The target was the ribonuclease VapC from Pseudomonadota.

Target sequence: MVLVDTSAWVDFFNGHASAEARTLQRLIASDEVIAITGVILTEILSGLKTETQATKVGDLLSVFEYLDGLTQQDYLLAAKIYRTCRGRGTTLSSTVDCLIAQLALSRNCWLLTKDKDFQLIKKFFPLKLWKIEA

Starting minibinder sequence: RRHHYREDGGYYIEDDFLNRLLPVVDEALALRRAFRREMRRHHHHHDLSPEEEKRLEAENLRKRLKLLQDFVRRAN

Predicted starting complex, target first:
Amino acid sequence: MVLVDTSAWVDFFNGHASAEARTLQRLIASDEVIAITGVILTEILSGLKTETQATKVGDLLSVFEYLDGLTQQDYLLAAKIYRTCRGRGTTLSSTVDCLIAQLALSRNCWLLTKDKDFQLIKKFFPLKLWKIEA
Amino acid sequence: RRHHYREDGGYYIEDDFLNRLLPVVDEALALRRAFRREMRRHHHHHDLSPEEEKRLEAENLRKRLKLLQDFVRRAN
Repeated sequence: MVLVDTSAWVDFFNGHASAEARTLQRLIASDEVIAITGVILTEILSGLKTETQATKVGDLLSVFEYLDGLTQQDYLLAAKIYRTCRGRGTTLSSTVDCLIAQLALSRNCWLLTKDKDFQLIKKFFPLKLWKIEA
Repeated sequence: RRHHYREDGGYYIEDDFLNRLLPVVDEALALRRAFRREMRRHHHHHDLSPEEEKRLEAENLRKRLKLLQDFVRRAN
């Protein structure tokens, strides 16, 4: 199962030929299970100009696995990710990255992303980052 | 949380590629709507088990995903 972060989706929907967008295209064409979360869904749909586009893209994304149900423990553990990185000299740009990382860790998912903050989290947590193919 | 496409830390989805994708979305919507009509007919007649409903739903989802897969394969 591969959890795909907003940055890869946005490149795909813009038709950008980034390494992450090409990797996502290969995943879509494969038998790999692709997942999305509520935060990622919100970020993708907020980038659309019209309600009609948002409704249509939201419906298309419904073909993928929807990971839901962040628990109170997930929020506590995500905060621990942030504090651990800070205590080791790495201040992450957002606690939202910690929520996404915690979800990937708790569900044993791979993560596809352009955001370098996940590489920083991987220094201290067994986060699986999907390989980017040029 | 920042996206490198925006000056204010967000991002936009532009129309060009999205407009090429929308016909795939419209066909997937038509499949979903036809499926929901069929499921309402079955509920009226009480002629499907919960297991059969889940199987038919999974089949419809696979058909809609295949439309996107075919689009991605042709676009490359």

Nothing was tested in an assay, and all structures and effects on binding were model predictions.

The starting design served as the first template and received Arg1Phe + Tyr5Ala + Ile13Lys. Binder Arg1 had formed salt bridges with target Asp5, Glu43 and Asp97, while Tyr5 had no stable contact. Binder Ile13 had rested against target Phe13, Ile44 and Leu48 and hydrogen-bonded to Gly47, backbone to backbone. The variant was predicted to diminish binding. Phe1 lay against target Thr6, Val10 and Glu43 without salt bridges, and Lys13 made only a backbone hydrogen bond to target Asn14. A charged lysine probably suited the hydrophobic patch poorly.

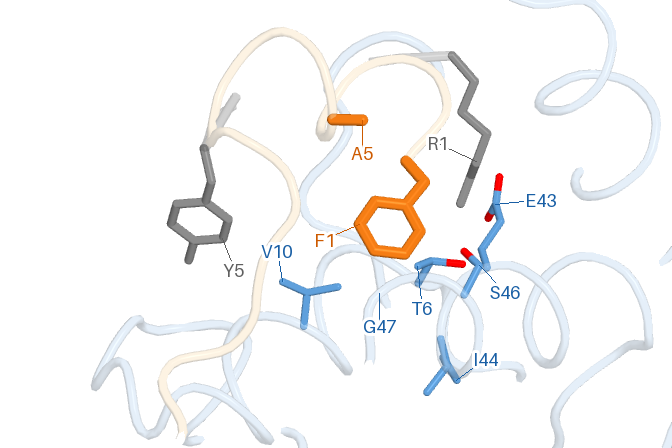
Arg1Phe and Tyr5Ala near target Thr6, Val10 and Glu43, with the old binder overlaid on the new pose (old side chains gray, new ones orange, target blue). Only one of the repeated predictions is pictured each time, with dashes for its possible hydrogen bonds; only those that persist from model to model count as bonds in the text.

In Tyr12Ala + Leu18Lys + Gln69Arg, the original residues had respectively made a backbone hydrogen bond to target Asn14, touched target Gln53, and hydrogen-bonded to the backbone of target Ile28 and Ser30. This variant scored below the template. Arg69 preserved its predecessor's bonds, but Ala12 and Lys18 only grazed their partners, so the cost may have arisen at those two positions.

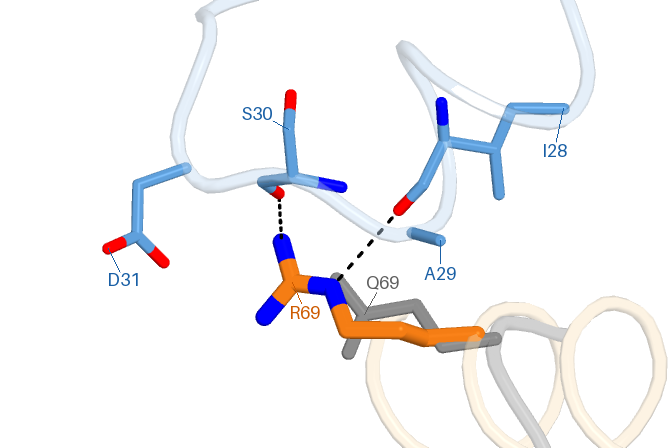
Gln69Arg beside target Ile28, Ala29 and Ser30.

Tyr5Met + Val25Ser replaced the noncontacting tyrosine and a first-helix valine that leaned on target Lys56 and Leu60. Predicted affinity fell. Met5 found no partner, and Ser25 hydrogen-bonded to the backbone of target Lys56 but no longer reached Leu60. The polar bond apparently did not compensate for the lost hydrophobic contact.

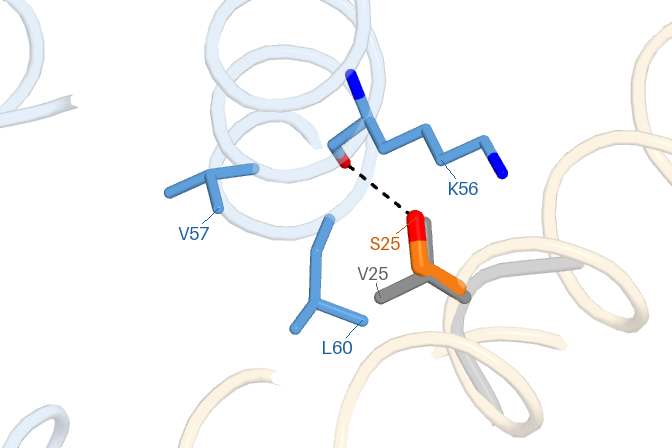
Val25Ser beside target Lys56, Val57 and Leu60.

Arg20Ile + Ala28Met altered two first-helix residues, neither in consistent contact with the target. The pair was computed to be favorable and became the template. Ile20 stayed out of the interface, whereas Met28 reached target Leu60. The longer nonpolar side chain plausibly covered more hydrophobic surface, although neither mutation was tried alone.

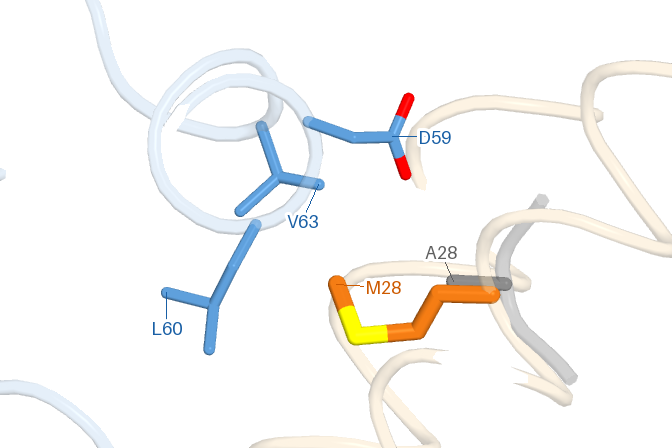
Ala28Met beside target Asp59, Leu60 and Val63.

Arg1Asp + Tyr5His changed the binder's N-terminal loop, where Arg1 still paired with target Asp5, Glu43 and Asp97, and Tyr5 now touched Glu43. Predicted affinity was essentially unchanged, and the template was kept. Asp1 only brushed target Ser93, Asp115 and Asp117, and His5 had no stable partner. Tolerance of this charge reversal suggested that the terminal salt bridges contributed little.

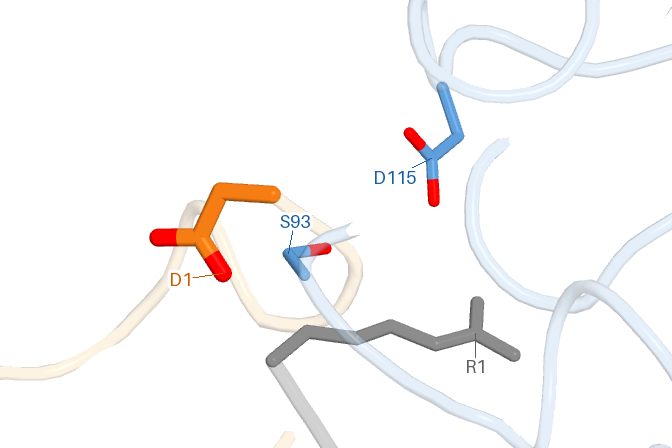
Arg1Asp near target Ser93 and Asp115, with the old binder overlaid on the new pose.

Val25Ile + Leu61Val + Ala75Leu involved both helices. Binder Val25 had contacted target Lys56 and Leu60, binder Leu61 had contacted target Val63, and Ala75 had no partner. The variant was superior by the score and became the template. Ile25 and Val61 kept the same partners, and Leu75 lightly touched target Gln25. Isoleucine may have filled the space beside target Leu60 better, consistent with the earlier serine result, but the three contributions could not be separated.

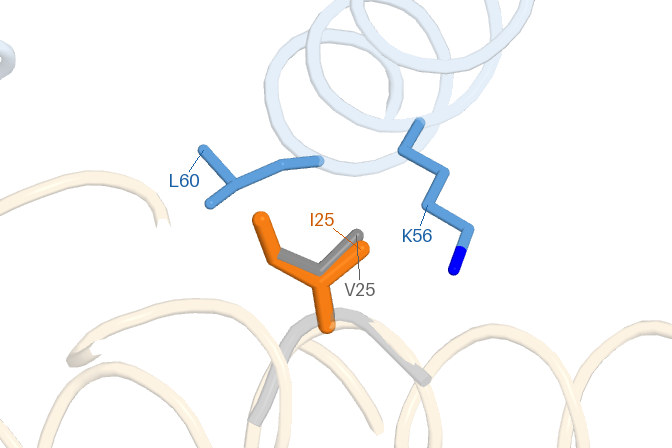
Val25Ile beside target Lys56 and Leu60.

Val24Thr + His42Arg + Leu56Ala replaced three binder residues without steady target contacts. The variant scored level with the template and was not adopted. The new residues also stayed clear of the target, which probably explained the tolerance.

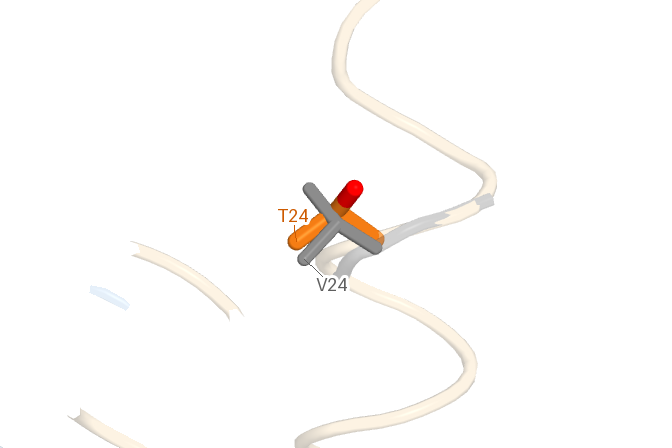
Val24Thr, with no target residue close enough to be drawn.

Arg2Gln + Phe17Met + Arg64Tyr came next. Binder Arg2 had no stable contact, but Phe17 had lain across target Phe12, Phe13, Asn14 and Gly15. Binder Arg64 had formed a salt bridge with target Asp59 and a hydrogen bond with Ser62 while touching Val63. Predicted affinity fell sharply. The pose shifted, Gln2 remained free, Met17 retained only target Asn14, and Tyr64 retained only target Val63. Losing aromatic packing on one helix and polar anchoring on the other probably unseated the binder.

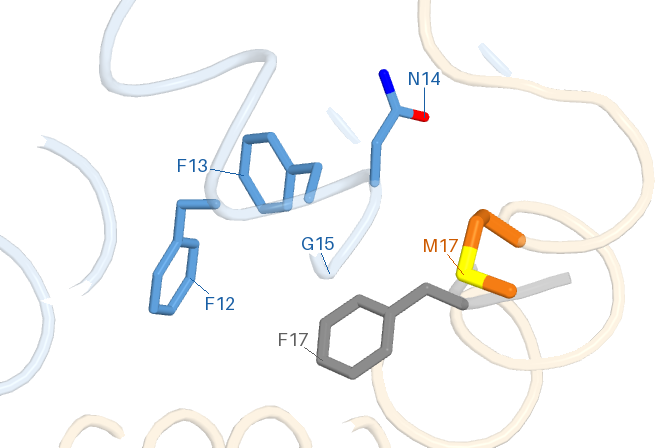
Phe17Met beside target Phe12, Phe13, Asn14 and Gly15.

Ile20Val + Arg36Glu affected two first-helix positions outside the interface. The pair was computed to be neutral, and the template stood. Neither replacement engaged the target, suggesting that a smaller side chain and a reversed charge mattered little there.

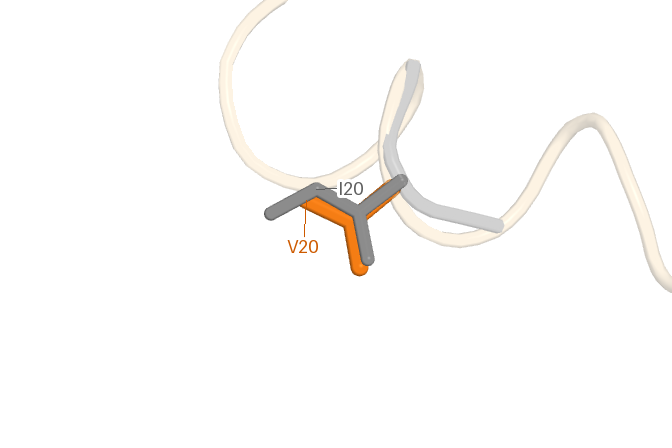
Ile20Val, with no target residue near enough to be shown.

In Ile13Met + Asp26Tyr + Arg64Lys, binder Ile13 had contacted target Phe13 and Leu48 and bonded to the Gly47 backbone. Binder Asp26 had paired with target Lys56, and Arg64 with target Asp59 and Ser62. The variant scored far below the template. Met13 kept its hydrophobic partners and added target Val10, but lost the backbone bond. Tyr26 only skimmed target Lys56, and Lys64 kept the salt bridge but not the bond to target Ser62. The combined loss of polar contacts was the likely cause.

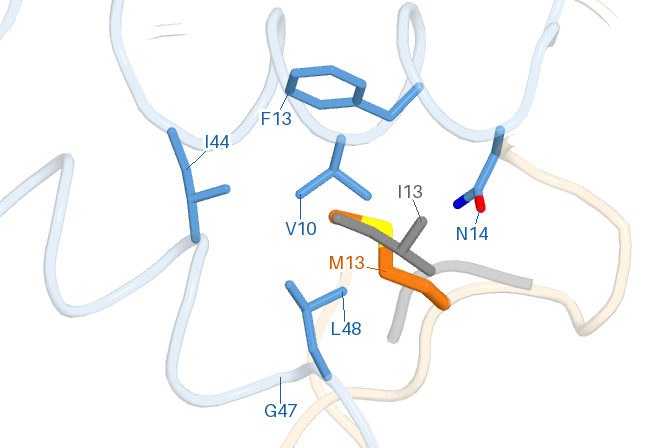
Ile13Met among target Val10, Phe13, Gly47 and Leu48.

Tyr5His + Arg73Asp replaced a tyrosine with no stable contact in this template and an arginine hydrogen-bonded to the backbone of target Ala29. Predicted binding held about steady, and neither mutation was retained. Asp73 lost that bond, His5 touched target Ser93, and binder Arg6 gained salt bridges to target Asp5 and Glu43. The bond was either dispensable or offset by these gains.

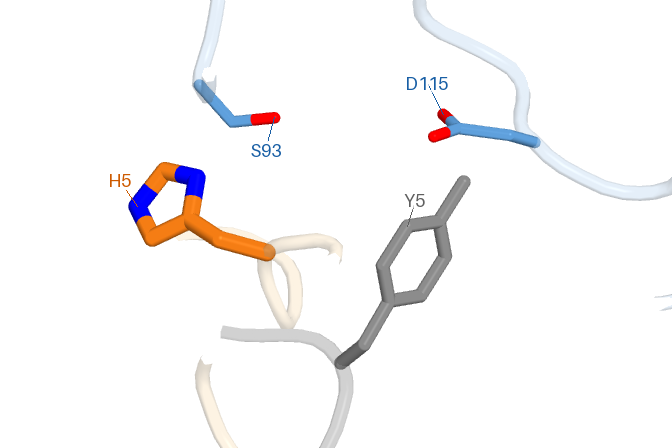
Tyr5His near target Ser93 and Asp115.

Tyr5Lys + Leu68Tyr changed the same free tyrosine and a second-helix leucine nestled among target Ile28, Leu60 and Phe64. The variant was computed to be strongly unfavorable. Lys5 made no stable contact. Tyr68 kept the leucine's partners and reached target Phe12, which binder Val72 ceased to touch. The bulky ring and its hydroxyl probably fitted this hydrophobic site poorly despite the added contact.

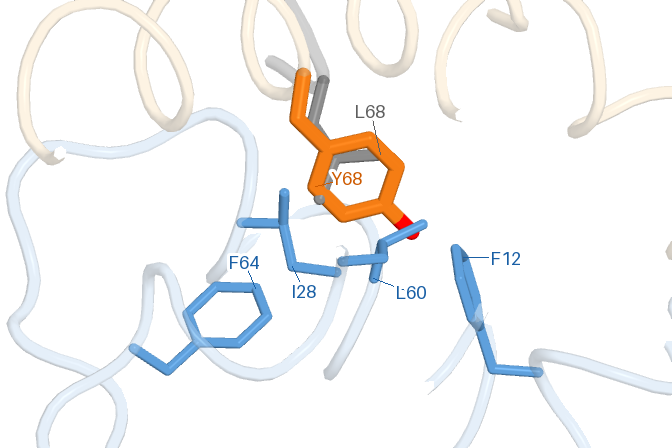
Leu68Tyr among target Phe12, Ile28, Leu60 and Phe64.

In Arg1Lys + Asp26Pro, binder Arg1 had by now only grazed target Ser94, whereas Asp26 had held its salt bridge to target Lys56. The pair was predicted to diminish binding greatly. Lys1 remained marginal, Pro26 made no contact, and binder Phe17 and Met28 lost target Phe12 and Val63, respectively. Since position 1 had tolerated aspartate, proline was the likelier cause, removing the charge pair and perhaps distorting the helix.

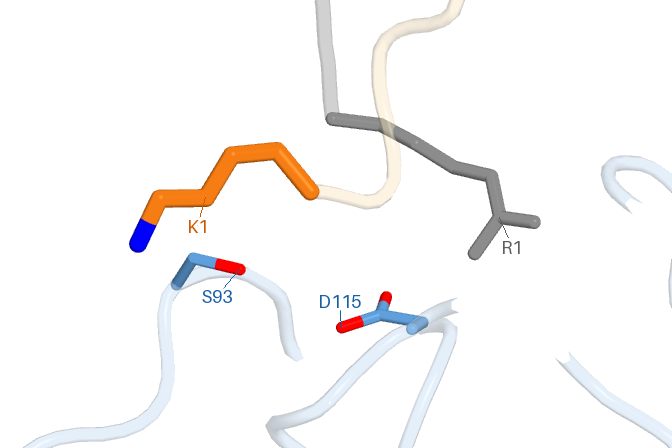
Arg1Lys near target Ser93 and Asp115, with the old binder overlaid on the new pose.

Tyr11Phe + Asp15Tyr + Leu29Tyr changed three interface residues. Binder Tyr11 had covered target Thr6, Ser7, Val10 and Glu43, binder Asp15 had bonded to target Lys49 and Gln53, and binder Leu29 had rested on target Lys56 and Asp59. The variant was inferior by the score. Tyr29 kept both partners, but Phe11 retained only target Glu43, and Tyr15 merely brushed target Asn14. Reduced loop packing and loss of the aspartate's polar bonds were both plausible causes.

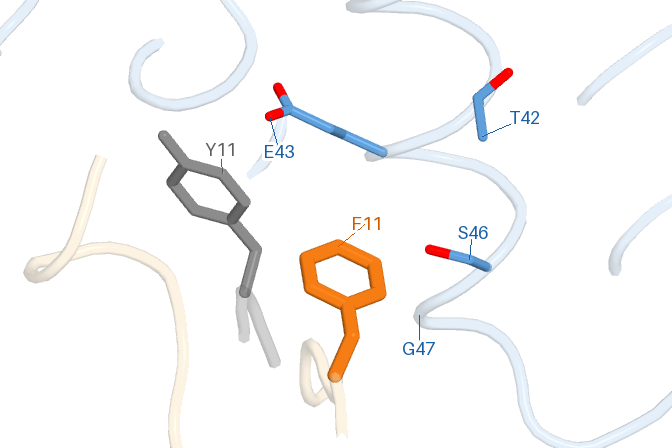
Tyr11Phe near target Thr42, Glu43, Ser46 and Gly47, with the old binder overlaid on the new pose.

Arg2Ile + Phe17Ile replaced a free arginine and the ring that spanned target Phe12 through Gly15. Predicted affinity dropped. Ile2 barely reached target Glu43 and Ser46, and Ile17, like the earlier methionine, kept only target Asn14. Hydrophobicity alone seemed insufficient at position 17, where a broad aromatic face probably mattered.

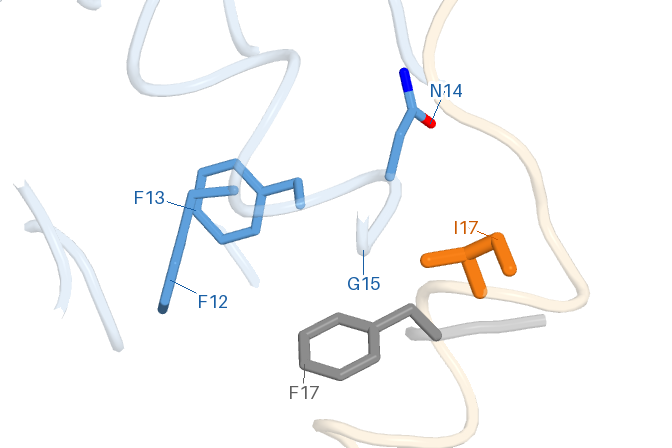
Phe17Ile beside target Phe12, Phe13, Asn14 and Gly15.

In Leu18Phe + Gln69Glu, binder Leu18 had lightly touched target Phe13, Leu48, Gln53 and Val57, and binder Gln69 had bonded to the backbone of target Ile28 and Ser30. The pair was computed to be unfavorable. Phe18 settled against target Gln53 and Val57, while Glu69 lost both hydrogen bonds. Unlike glutamine and arginine, a charged glutamate cannot donate to backbone carbonyls, which may have contributed.

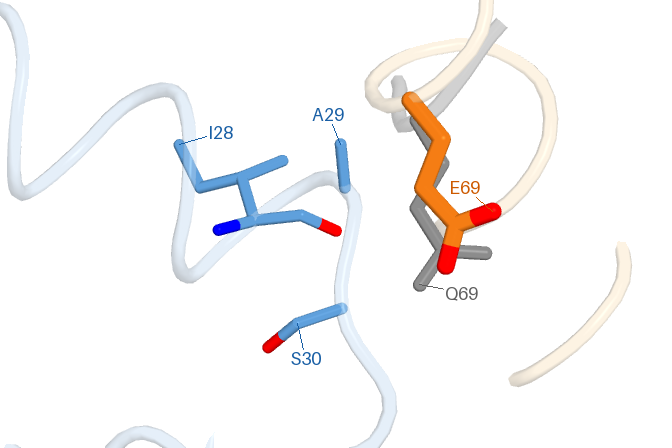
Gln69Glu beside target Ile28, Ala29 and Ser30.

Leu18Phe + Leu21Val + Asn76Thr altered the same loosely packed leucine, a leucine resting on target Phe13, and the C-terminal residue, which grazed target Gln25. The variant scored below the template. Phe18 again met target Gln53 and Val57, Thr76 remained marginal, and the shorter Val21 lost its contact. Both Phe18 variants also lacked the salt bridge from binder Glu14 to target Lys49, so the larger ring may have shared responsibility.

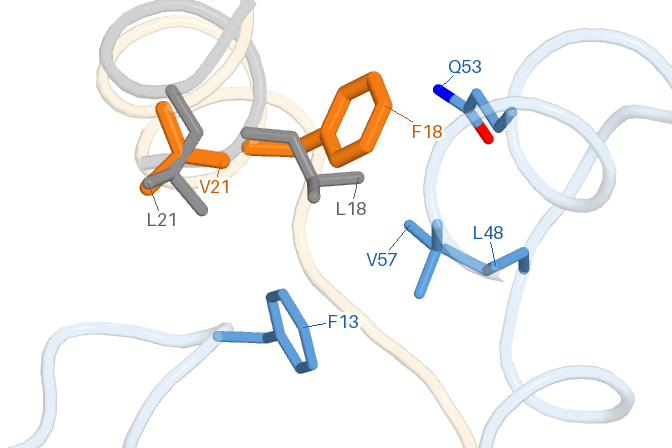
Leu18Phe and Leu21Val near target Phe13, Leu48, Gln53 and Val57.

The best design carried Arg20Ile + Val25Ile + Ala28Met + Leu61Val + Ala75Leu. It scored far above the starting design, and its interface was predicted with confidence.

Final sequence: RRHHYREDGGYYIEDDFLNILLPVIDEMLALRRAFRREMRRHHHHHDLSPEEEKRLEAENVRKRLKLLQDFVRRLN

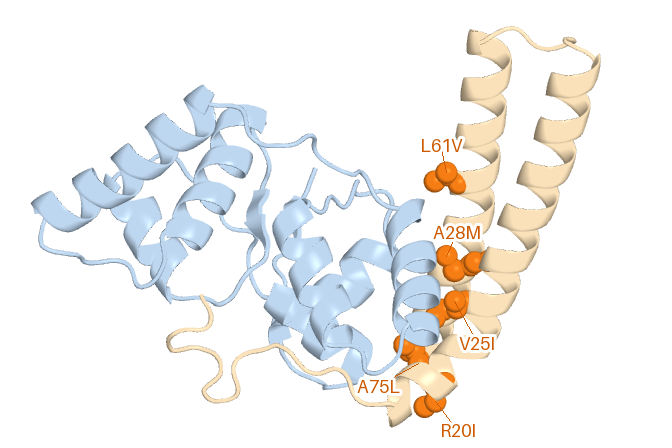
The final complex, with the target pale blue, the binder pale orange and side chains that differ from the start as orange spheres.

Overall, the predictions favored a well-fitted hydrophobic core, although most positional preferences were inferred from combined mutations. The target surface around Phe12, Phe13 and Leu48 suited aromatic Phe17 and aliphatic Ile13 and Leu21 on the binder, with Tyr11 covering target Val10 and Glu43 nearby. The surface formed by target Ile28, Leu60, Val63 and Phe64 suited nonpolar binder residues Ile25, Met28, Val61 and Leu68.

Around this core, the predictions favored acidic binder residues at 14 and 15 facing target Lys49 and at 26 facing target Lys56. They also favored binder Arg64 against target Asp59 and Ser62, and a hydrogen-bond donor at 69 for the target backbone at Ile28 and Ser30. The N-terminal salt bridges and noncontacting helix positions appeared to matter little. Mutations to avoid, on these predictions, included polar or shortened residues in the core, loss of the ring at 17, larger rings at 18 or 68, and replacement of Asp26, particularly by proline.